The binder covers an exposed strand of human Stonin-2 (STON2), along with the loops and bits of helix around it. This surface mixes open backbone groups with hydrophobic and charged side chains.

The target sequence: EEEITVDVRDEFSGIVSKGDNQILQHHVLTRIHILSFLSGLAECRLGLNDILVKGNEIVLRQDIMPTTTTKWIKLHECRFHGCVDEDVFHNSRVILFNPLDACRFELMRFRTVFAEKTLPFTLRTATSVNGAEVEVQSWLRMSTGFSANRDPLTQVPCENVMIRYPVPSEWVKNFRRESVLGEKSLKAKVNRGASFGSTSVSGSEPVMRVTLGTAKYEHAFNSIVWRINRLPDKNSASGHPHCFFCHLELGSDREVPSRFANHVNVEFSMPTTSASKASVRSISVEDKTDVRKWVNYSAHYSYQVALGSIW

The starting design, an 81-residue minibinder: KTKTVELKVEGMDGPSKEAFRDAMKILYALSELPGVESVRVFIEDGTVYVIYDPSKTSPEEIIKAIEEAGFKAELVSVEEK

Predicted starting complex, target first:
């Protein structure tokens, strides 16, 4: 009947190295949203794994939330909804608030850091520009612990993976489009079990091939976009790469830049986990003992993979 | 290498502003004691768990700190971790 839901969403952004995708720089922005259905004037307290608390807590046993991590994190640049008593936070690191009833709202946000050493997968990309010809190849490999051989009940997937390869608008107007009875000129074919290059096409029509998901040019991003619904896939065995290939042939080398783009954009979500290990340790509702309490975690990743060290 | 001591503090018998204030006094007193790594106070019954470094402090010193803050505490148990 009475309940409160706390949604903790991490947003990872950053830049990773070309070959091994080491994190060169990054930020995590954590946003906490509340949705509550509480009678009367409900005064709530939220306890996070804030390192300034150092595990020093005053609780009721009924307020303790399931442990999701043993880590304590630094909270930087905290910003709060007007319903939060900021003086209490500064004095005790407890988030004291009176929630808006039946209205989902952002309680707070803060900056922190990525809690792991590696990302769920690596993306290696090779590019070449030779006259009016441009080739791009990528190999996506799951990191250790994210292969199809892991127990799927305990493995958190990467969902709605989007890899964007910037393509200048000048190149798009040089793509030849042939209508033969189908729609093939800007879409990748799935070529299961075949190596790259087995499906090359001469002329000005672009060729795109993937071993998983789809690839097509998307005007909204001015990019060729490789989309994968879920990783790991059933074919993501340890060490097995998922591949992307693109060959563009333009009508004139006068319109081709001397180099491809400086980076590739990677974006995906991970449900039921946090990138920072931000965790809700306690939820209290003053003067109430039968409140259902829910905490949900999710992470969204959006980062650049460098294509070259010198440009 | 750390141990956990469980203590019972008298006079805490439910959630109230007074119990919260008393728990804060206890937490502050213990945070000043070298060797104390974490403190969790359950205000419904006065149960206190303290994780500490036995080379720097002891249950006796922890109880003494609580008593100097104005509260009576009894040792319930000590566990190794």
């Amino acid at each position: 009947e009475e309940e409160i839901t706390v949604d903790v969403r991490d947003e990872f952004s950053g830049i990773v190295s070309k070959g091994d995708n080491q994190i060169l720089q990054h930020h995590v922005l954590t946003r906490i949203h509340i949705l509550s259905f509480l009678s009367g004037l409900a005064e709530c307290r939220l306890g996070l794994n804030d390192i300034l608390v150092k595990g020093n807590e005053i609780v009721l046993r009924q307020d303790i939330m399931p442990t999701t991590t043993t880590k304590w994190i630094k909270l930087h640049e905290c910003r709060f909804h007007g319903c939060v008593d900021e003086d209490v936070f500064h004095n005790s690191r407890v988030i004291l608030f009176n929630p808006l009833d039946a209205c989902r709202f952002e309680l707070m946000r803060f900056r922190t850091v990525f809690a792991e050493k590696t990302l769920p997968f690596t993306l290696r990309t090779a590019t070449s520009v030779n006259g009016a010809e441009v080739e791009v190849q990528s190999w996506l490999r799951m990191s250790t612990g994210f292969s199809a051989n892991r127990d799927p009940l305990t493995q958190v997937p990467c969902e709605n993976v989007m890899i964007r390869y910037p393509v200048p608008s000048e190149w798009v107007k040089n793509f030849r489009r042939e209508s033969v009875l189908g729609e093939k000129s800007l879409k990748a074919k799935v070529n299961r079990g075949a190596s790259f290059g087995s499906t090359s096409v001469s002329g000005s029509e672009p060729v795109m091939r993937v071993t998983l998901g789809t690839a097509k040019y998307e005007h909204a991003f001015n990019s060729i976009v490789w989309r994968i619904n879920r990783l790991p896939d059933k074919n993501s065995a340890s060490g097995h790469p998922h591949c992307f290939f693109c060959h563009l042939e333009l009508g004139s080398d006068r319109e081709v830049p001397s180099r491809f783009a400086n980076h590739v954009n990677v974006e995906f979500s991970m449900p039921t986990t946090s990138a920072s290990k931000a965790s809700v340790r306690s939820i209290s509702v003053e003067d109430k003992t039968d409140v259902r309490k829910w905490v949900n975690y999710s992470a969204h990743y959006s980062y650049q993979v460098a294509l070259g060290s010198i440009w | 290498k750390t141990k956990t001591v469980e203590l019972k503090v008298e006079g805490m018998d439910g959630p109230s502003k007074e119990a919260f204030r008393d728990a804060m006094k206890i937490l502050y007193a213990l945070s000043e004691l070298p060797g104390v790594e974490s403190v969790r106070v359950f205000i419904e019954d006065g149960t206190v768990y303290v994780i500490y470094d036995p080379s720097k402090t002891s249950p006796e010193e922890i109880i003494k700190a609580i008593e100097e803050a104005g509260f009576k505490a009894e040792l319930v148990s000590v566990e190794e971790k």

Every structure and every shift in binding described here comes from computation, not experiment.

At the start, the binder's second strand pairs with the backbone of target E57 and V59, and its first helix rests against target I58. Binder E44 and D45, in the loop after that strand, form salt bridges with target R61. Each step alters the incumbent, the leading design up to that point.

What does E37->W/V39->H/V41->Q do in the second strand? Computed binding stays about level, and the starting design is kept. W37, like the glutamate, finds no lasting partner. H39 adds hydrogen bonds to target G55 and N56, and Q41 keeps its backbone pairing while reaching target I58. Extra contacts evidently need not add up to a predicted gain.

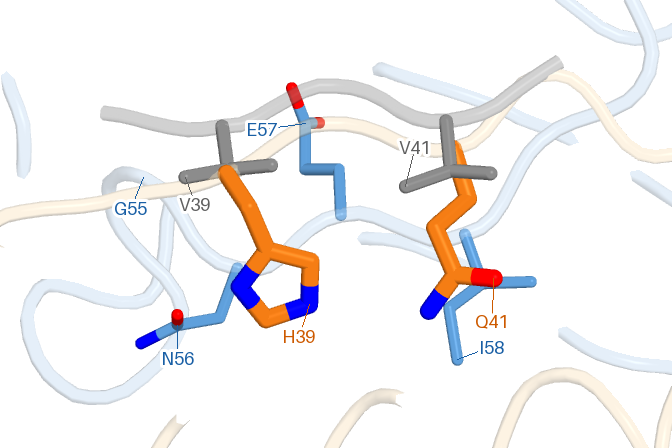
V39->H/V41->Q beside target G55 to I58, with old side chains gray, new ones orange and target residues blue. The close-ups each come from a single predicted structure, whose polar contacts are dashed; some don't hold up in repeat predictions, and the text doesn't count them.

How about Y28->E/E32->K/F42->W? Predicted affinity is probably lower, so the incumbent stays. In the helix, Y28 only grazes target N91 and E32 has no regular partner, whereas F42 on the strand lies against target V59 and R61. Tryptophan may fit poorly there, but the variant cannot be placed reliably.

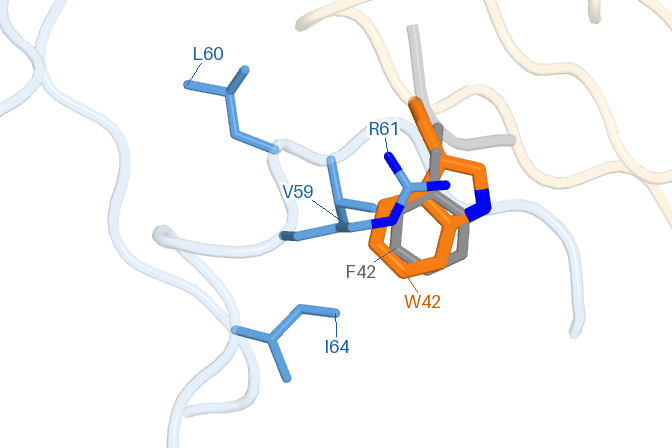
F42->W with target V59, L60, R61 and I64.

And the same helix pair in Y28->E/E32->K/S38->Y? This design is less likely to bind, by the model, and is dropped. Its position on the target is uncertain. The small S38 sits against target G55, where a tyrosine ring might crowd the paired strands.

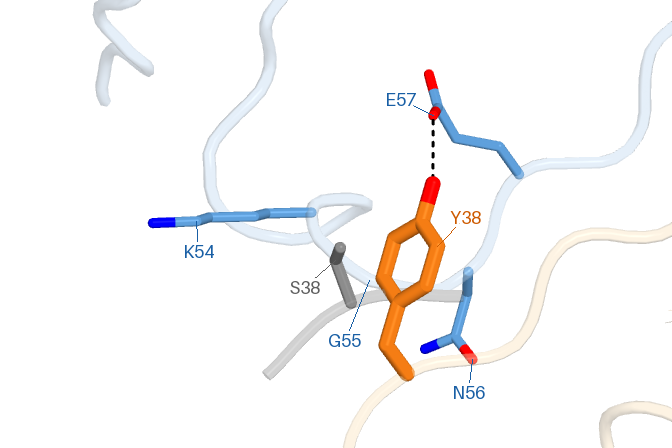
S38->Y beside target K54 to E57.

What comes of P15->L/Y28->E/E32->K/V41->I? Computed binding goes up, and all four replacements carry forward. I41 preserves the backbone bonds to target E57 and V59, and its longer side chain meets target I58, a plausible hydrophobic gain. L15, in the loop before the helix, gives up proline's contact with target L60. E28 and K32 make no sustained contact, and their acceptance here casts suspicion on W42 and Y38 in the earlier steps.

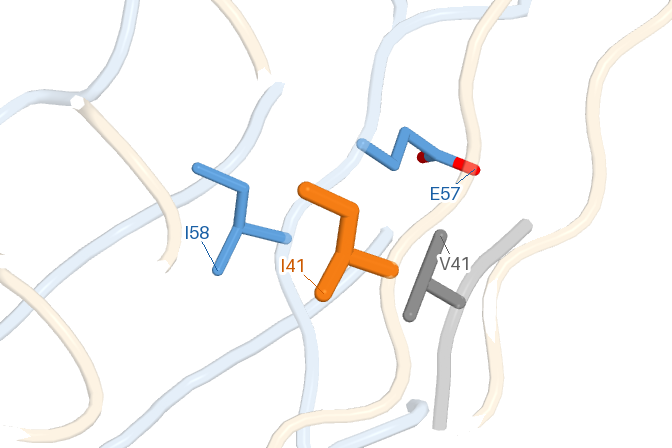
V41->I with target E57 and I58.

Where does V39->H/R40->H/F42->Y lead? It is predicted to weaken binding greatly and is discarded, with no dependable placement. Histidine is shorter than arginine and mostly uncharged, so it would likely forfeit the salt bridge from R40 to target E57. The other two strand replacements may share the blame.

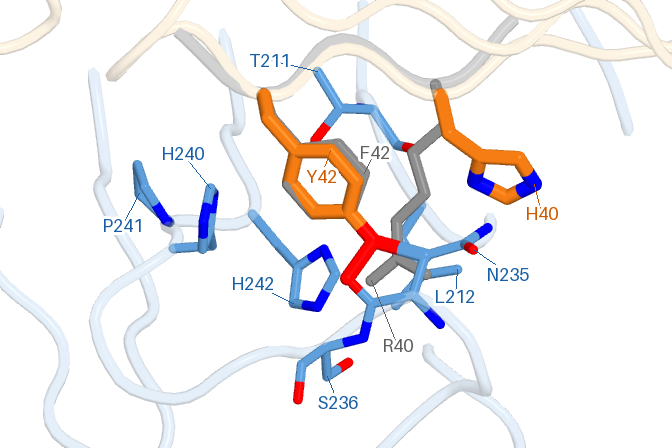
F42->Y/R40->H, with the old binder laid onto the new pose, near target T211, L212, N235 and H240 to H242.

What about L15->R/S16->N/V39->N? Predicted affinity hardly moves, and the incumbent holds. Both loop positions only brush target D287, before and after, while N39 retains the backbone pairing with target G55 and E57. Binder F20, L27 and R40 gain contacts as E44 loses some with target R61, changes that may cancel.

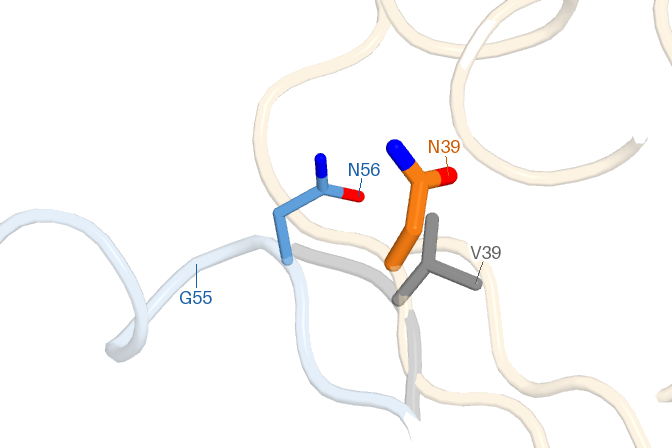
V39->N beside target G55 and N56.

How does F20->Y/L27->M/E37->K fare? Predicted affinity is far higher, making this the incumbent. Y20 lies against target R45 and I58, as phenylalanine does. M27 keeps leucine's contacts with target N56 and I58 and adds E57, perhaps because its flexible chain molds to the strand. K37 only skims target K54 and N56. These modest differences do not explain so large a gain, and no single replacement can claim it.

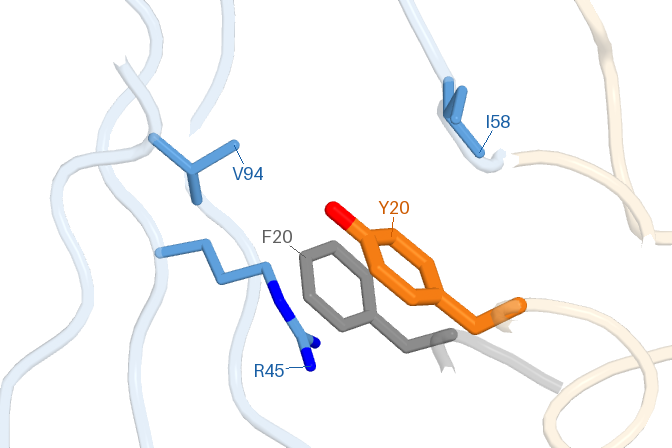
F20->Y among target R45, I58 and V94.

What does Y20->W do alone? It is computed to be roughly neutral, so tyrosine stays. The larger ring still meets target R45 and I58 and extends to S284, and binder V39 gains a backbone bond to target G55. There appears to be room for tryptophan, but little reward.

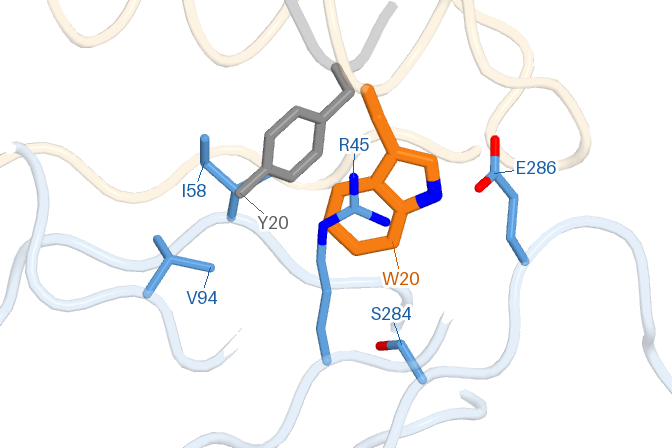
Y20->W with target R45, I58, V94, S284 and E286.

And if the loop changes too, in L15->P/Y20->W? Computed binding is again about unchanged, and neither replacement is kept. Proline touches target L60, as leucine does in the present incumbent, while W20 again reaches target S284.

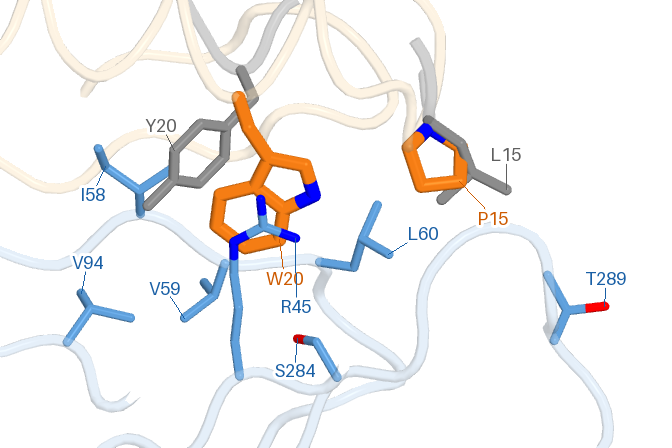
L15->P/Y20->W near target R45, I58, L60, S284 and T289.

What, then, of L15->P by itself? It is computed to be probably unfavorable, and leucine remains. P15 holds on to target L60 and adds a backbone bond to target D287, while binder Y20 and M24 gain contacts with target S284 and S92, respectively. None of this explains a decline.

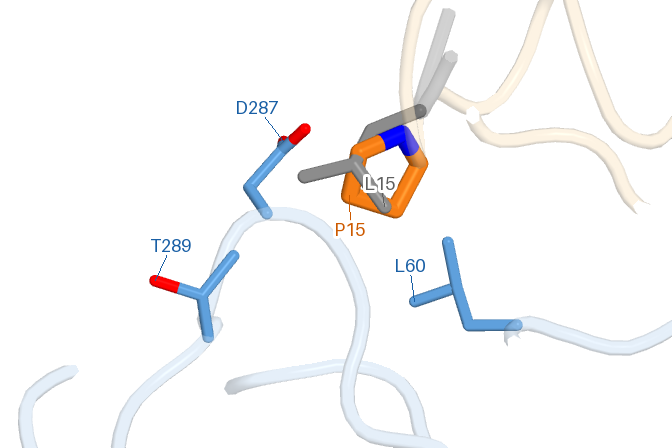
L15->P beside target L60, D287 and T289.

What follows from M27->F/V39->N/R40->H? Computed binding drops sharply, so the incumbent stands, and the variant's geometry is unresolved. A rigid ring may not follow target N56 to I58 as methionine does. Since N39 is tolerated in an earlier combination and H40 again accompanies a large loss, removal of the salt bridge to target E57 is a leading suspect.

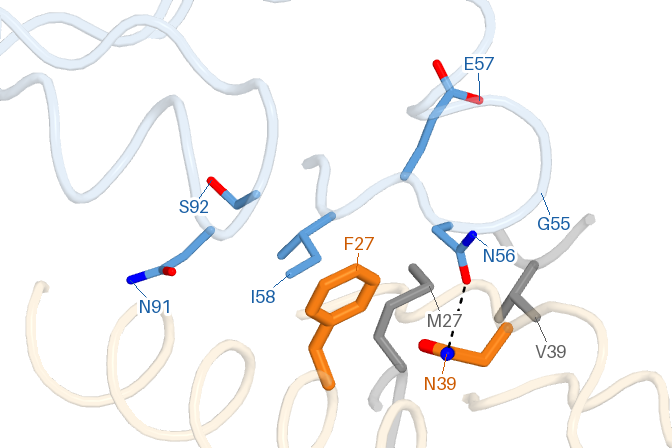
M27->F/V39->N with target G55 to I58, N91 and S92.

How does the helix respond to K17->R/Y20->W/S31->Q? The design is slightly more likely to bind, by the model, and takes over. Where K17 leans on target E286, R17 forms a salt bridge with target E43. W20 adds target S284, and Q31, like serine, scarcely reaches target N56. With W20 neutral alone, the new charge pair is a reasonable but unproven explanation.

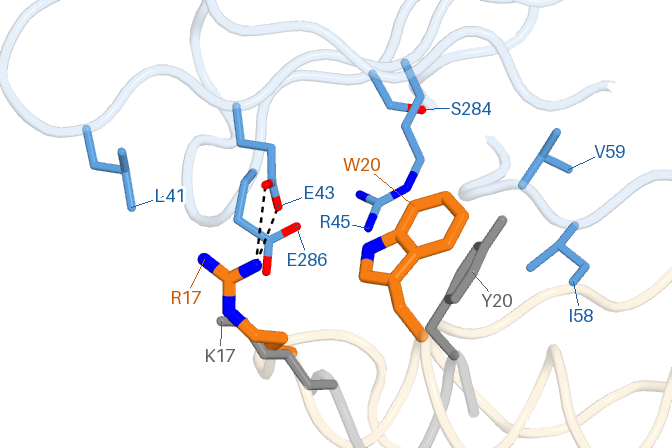
K17->R/Y20->W near target E43, R45, I58, S284 and E286.

What happens with M27->Y/V39->H/E44->L? Predicted affinity is much lower, and the set is rejected. No trustworthy arrangement emerges, but leucine cannot reproduce the salt bridge from E44 to target R61. An aromatic ring at binder position 27 may also cost something.

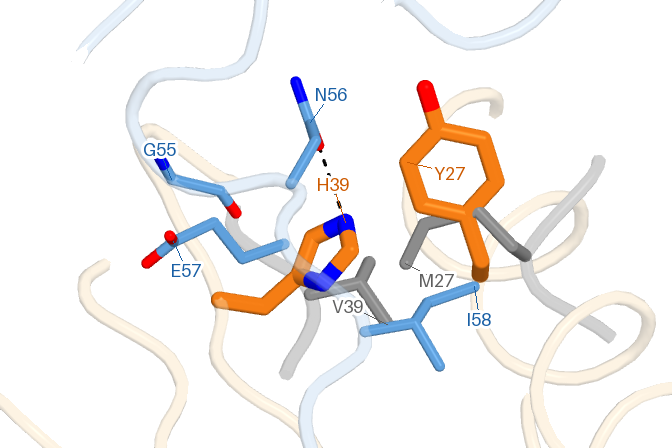
M27->Y/V39->H along target G55 to I58.

What is the effect of L15->K/W20->H/F42->D/E44->W/D45->Y? It is computed to be strongly unfavorable and goes no further. The new pose is doubtful, so the old contacts are the best guide. Both of the existing salt-bridge partners of target R61 disappear, as does the ring against target V59, and the ring over target R45 and I58 shrinks. Any of these could matter.

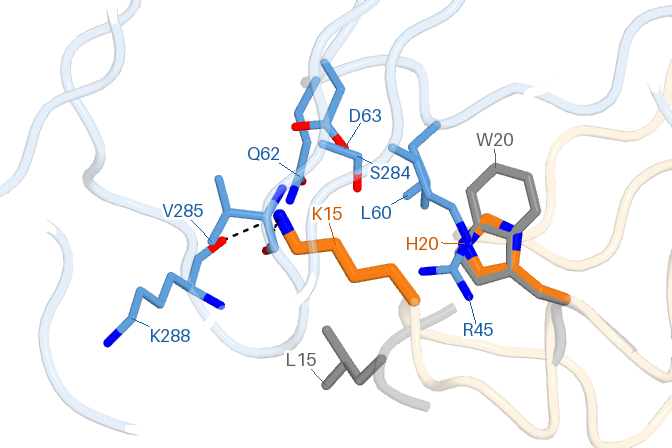
L15->K/W20->H, with the old binder laid onto the new pose, near target R45, L60, Q62 and S284.

How does L15->Y/S16->T/I41->V compare? Computed binding goes down, leaving the incumbent in place. Whereas L15 now only grazes target D287, Y15 spreads over target L60, Q62, D287 and T289 and hydrogen-bonds to Q62. T16 stays peripheral, and V41 keeps isoleucine's partners. The contacts give no clear reason for the loss.

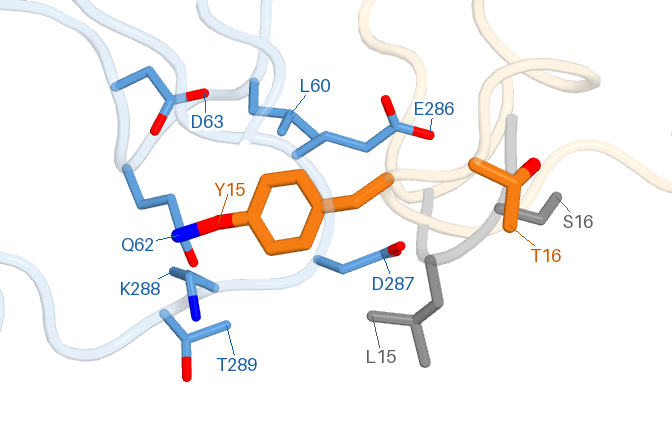
L15->Y/S16->T beside target L60, Q62 and E286 to T289.

And L15->P/S16->T/R21->E/D22->A/I41->V? This is predicted to strengthen binding slightly, and all five replacements are adopted. P15 nestles against target L60, D287 and T289, with a backbone bond to D287. T16 and V41 keep their predecessors' contacts, and helix positions 21 and 22 have no stable partner before or after. Proline may steady the loop, but given its probable cost alone, any benefit seems to depend on the surrounding sequence.

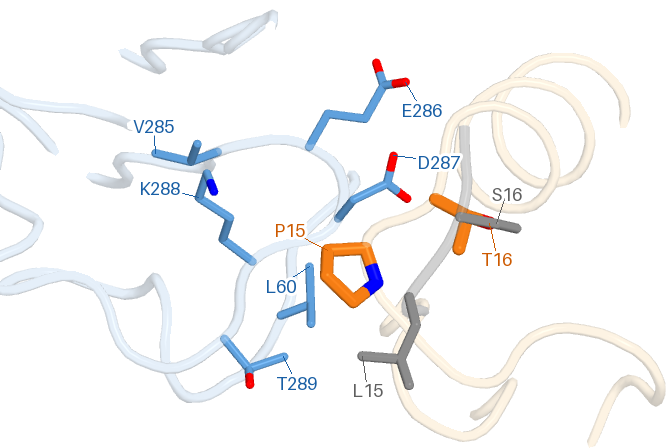
L15->P/S16->T, with the old binder laid onto the new pose, beside target L60 and V285 to T289.

What does the single replacement E44->Y bring? By the model, the design is far less likely to bind, and glutamate stays. E44 rests against target L60 and R61, engaging both the charge and the backbone of R61. The variant has no reliable placement, which suggests that a bulky neutral ring cannot stand in for this carboxylate.

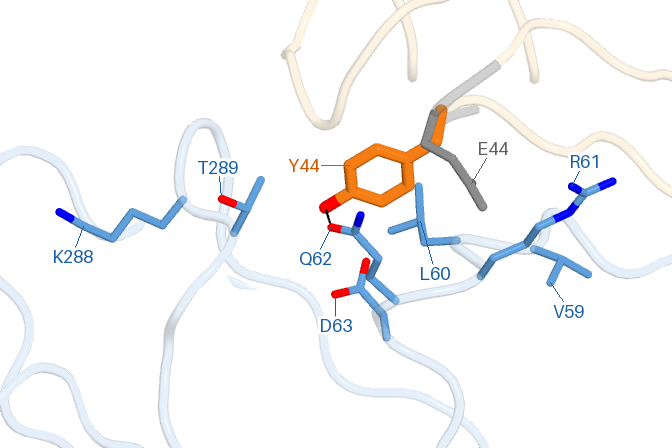
E44->Y with target V59 to D63, K288 and T289.

The best design overall is the incumbent from the sixteenth step, with far higher predicted affinity than the start. It carries S16->T/K17->R/F20->W/R21->E/D22->A/L27->M/Y28->E/S31->Q/E32->K/E37->K, with P15 and V41 restored.

Its sequence: KTKTVELKVEGMDGPTREAWEAAMKIMEALQKLPGVKSVRVFIEDGTVYVIYDPSKTSPEEIIKAIEEAGFKAELVSVEEK

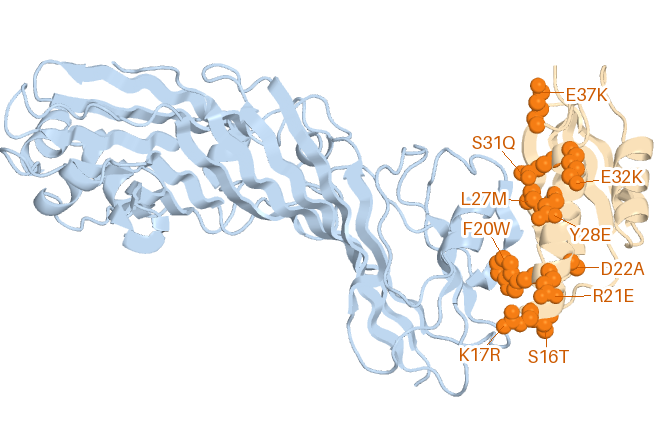
The whole final complex, target pale blue and binder pale orange, with side chains that differ from the start as orange spheres.

For this target, the predictions favor a binder whose residues 39, 41 and 43 pair with the backbone of target G55 to V59, with valine or isoleucine at 41. Around that pairing they favor a small S38, R40 opposite target E57, F42 over target V59, and acids at 44 and 45 facing target R61. The evidence is most direct for E44.

On the binder's helix, they favor tyrosine or tryptophan at 20 and methionine at 27, covering target I58 together with A23 and M24, and perhaps arginine at 17 toward target E43 and E286. Leucine or proline suits binder position 15, depending on context. They argue against replacing E44 and, from combined replacements only, against losing R40, altering F42, or putting rings at 27 or 38. Added contacts alone are a poor guide to predicted binding.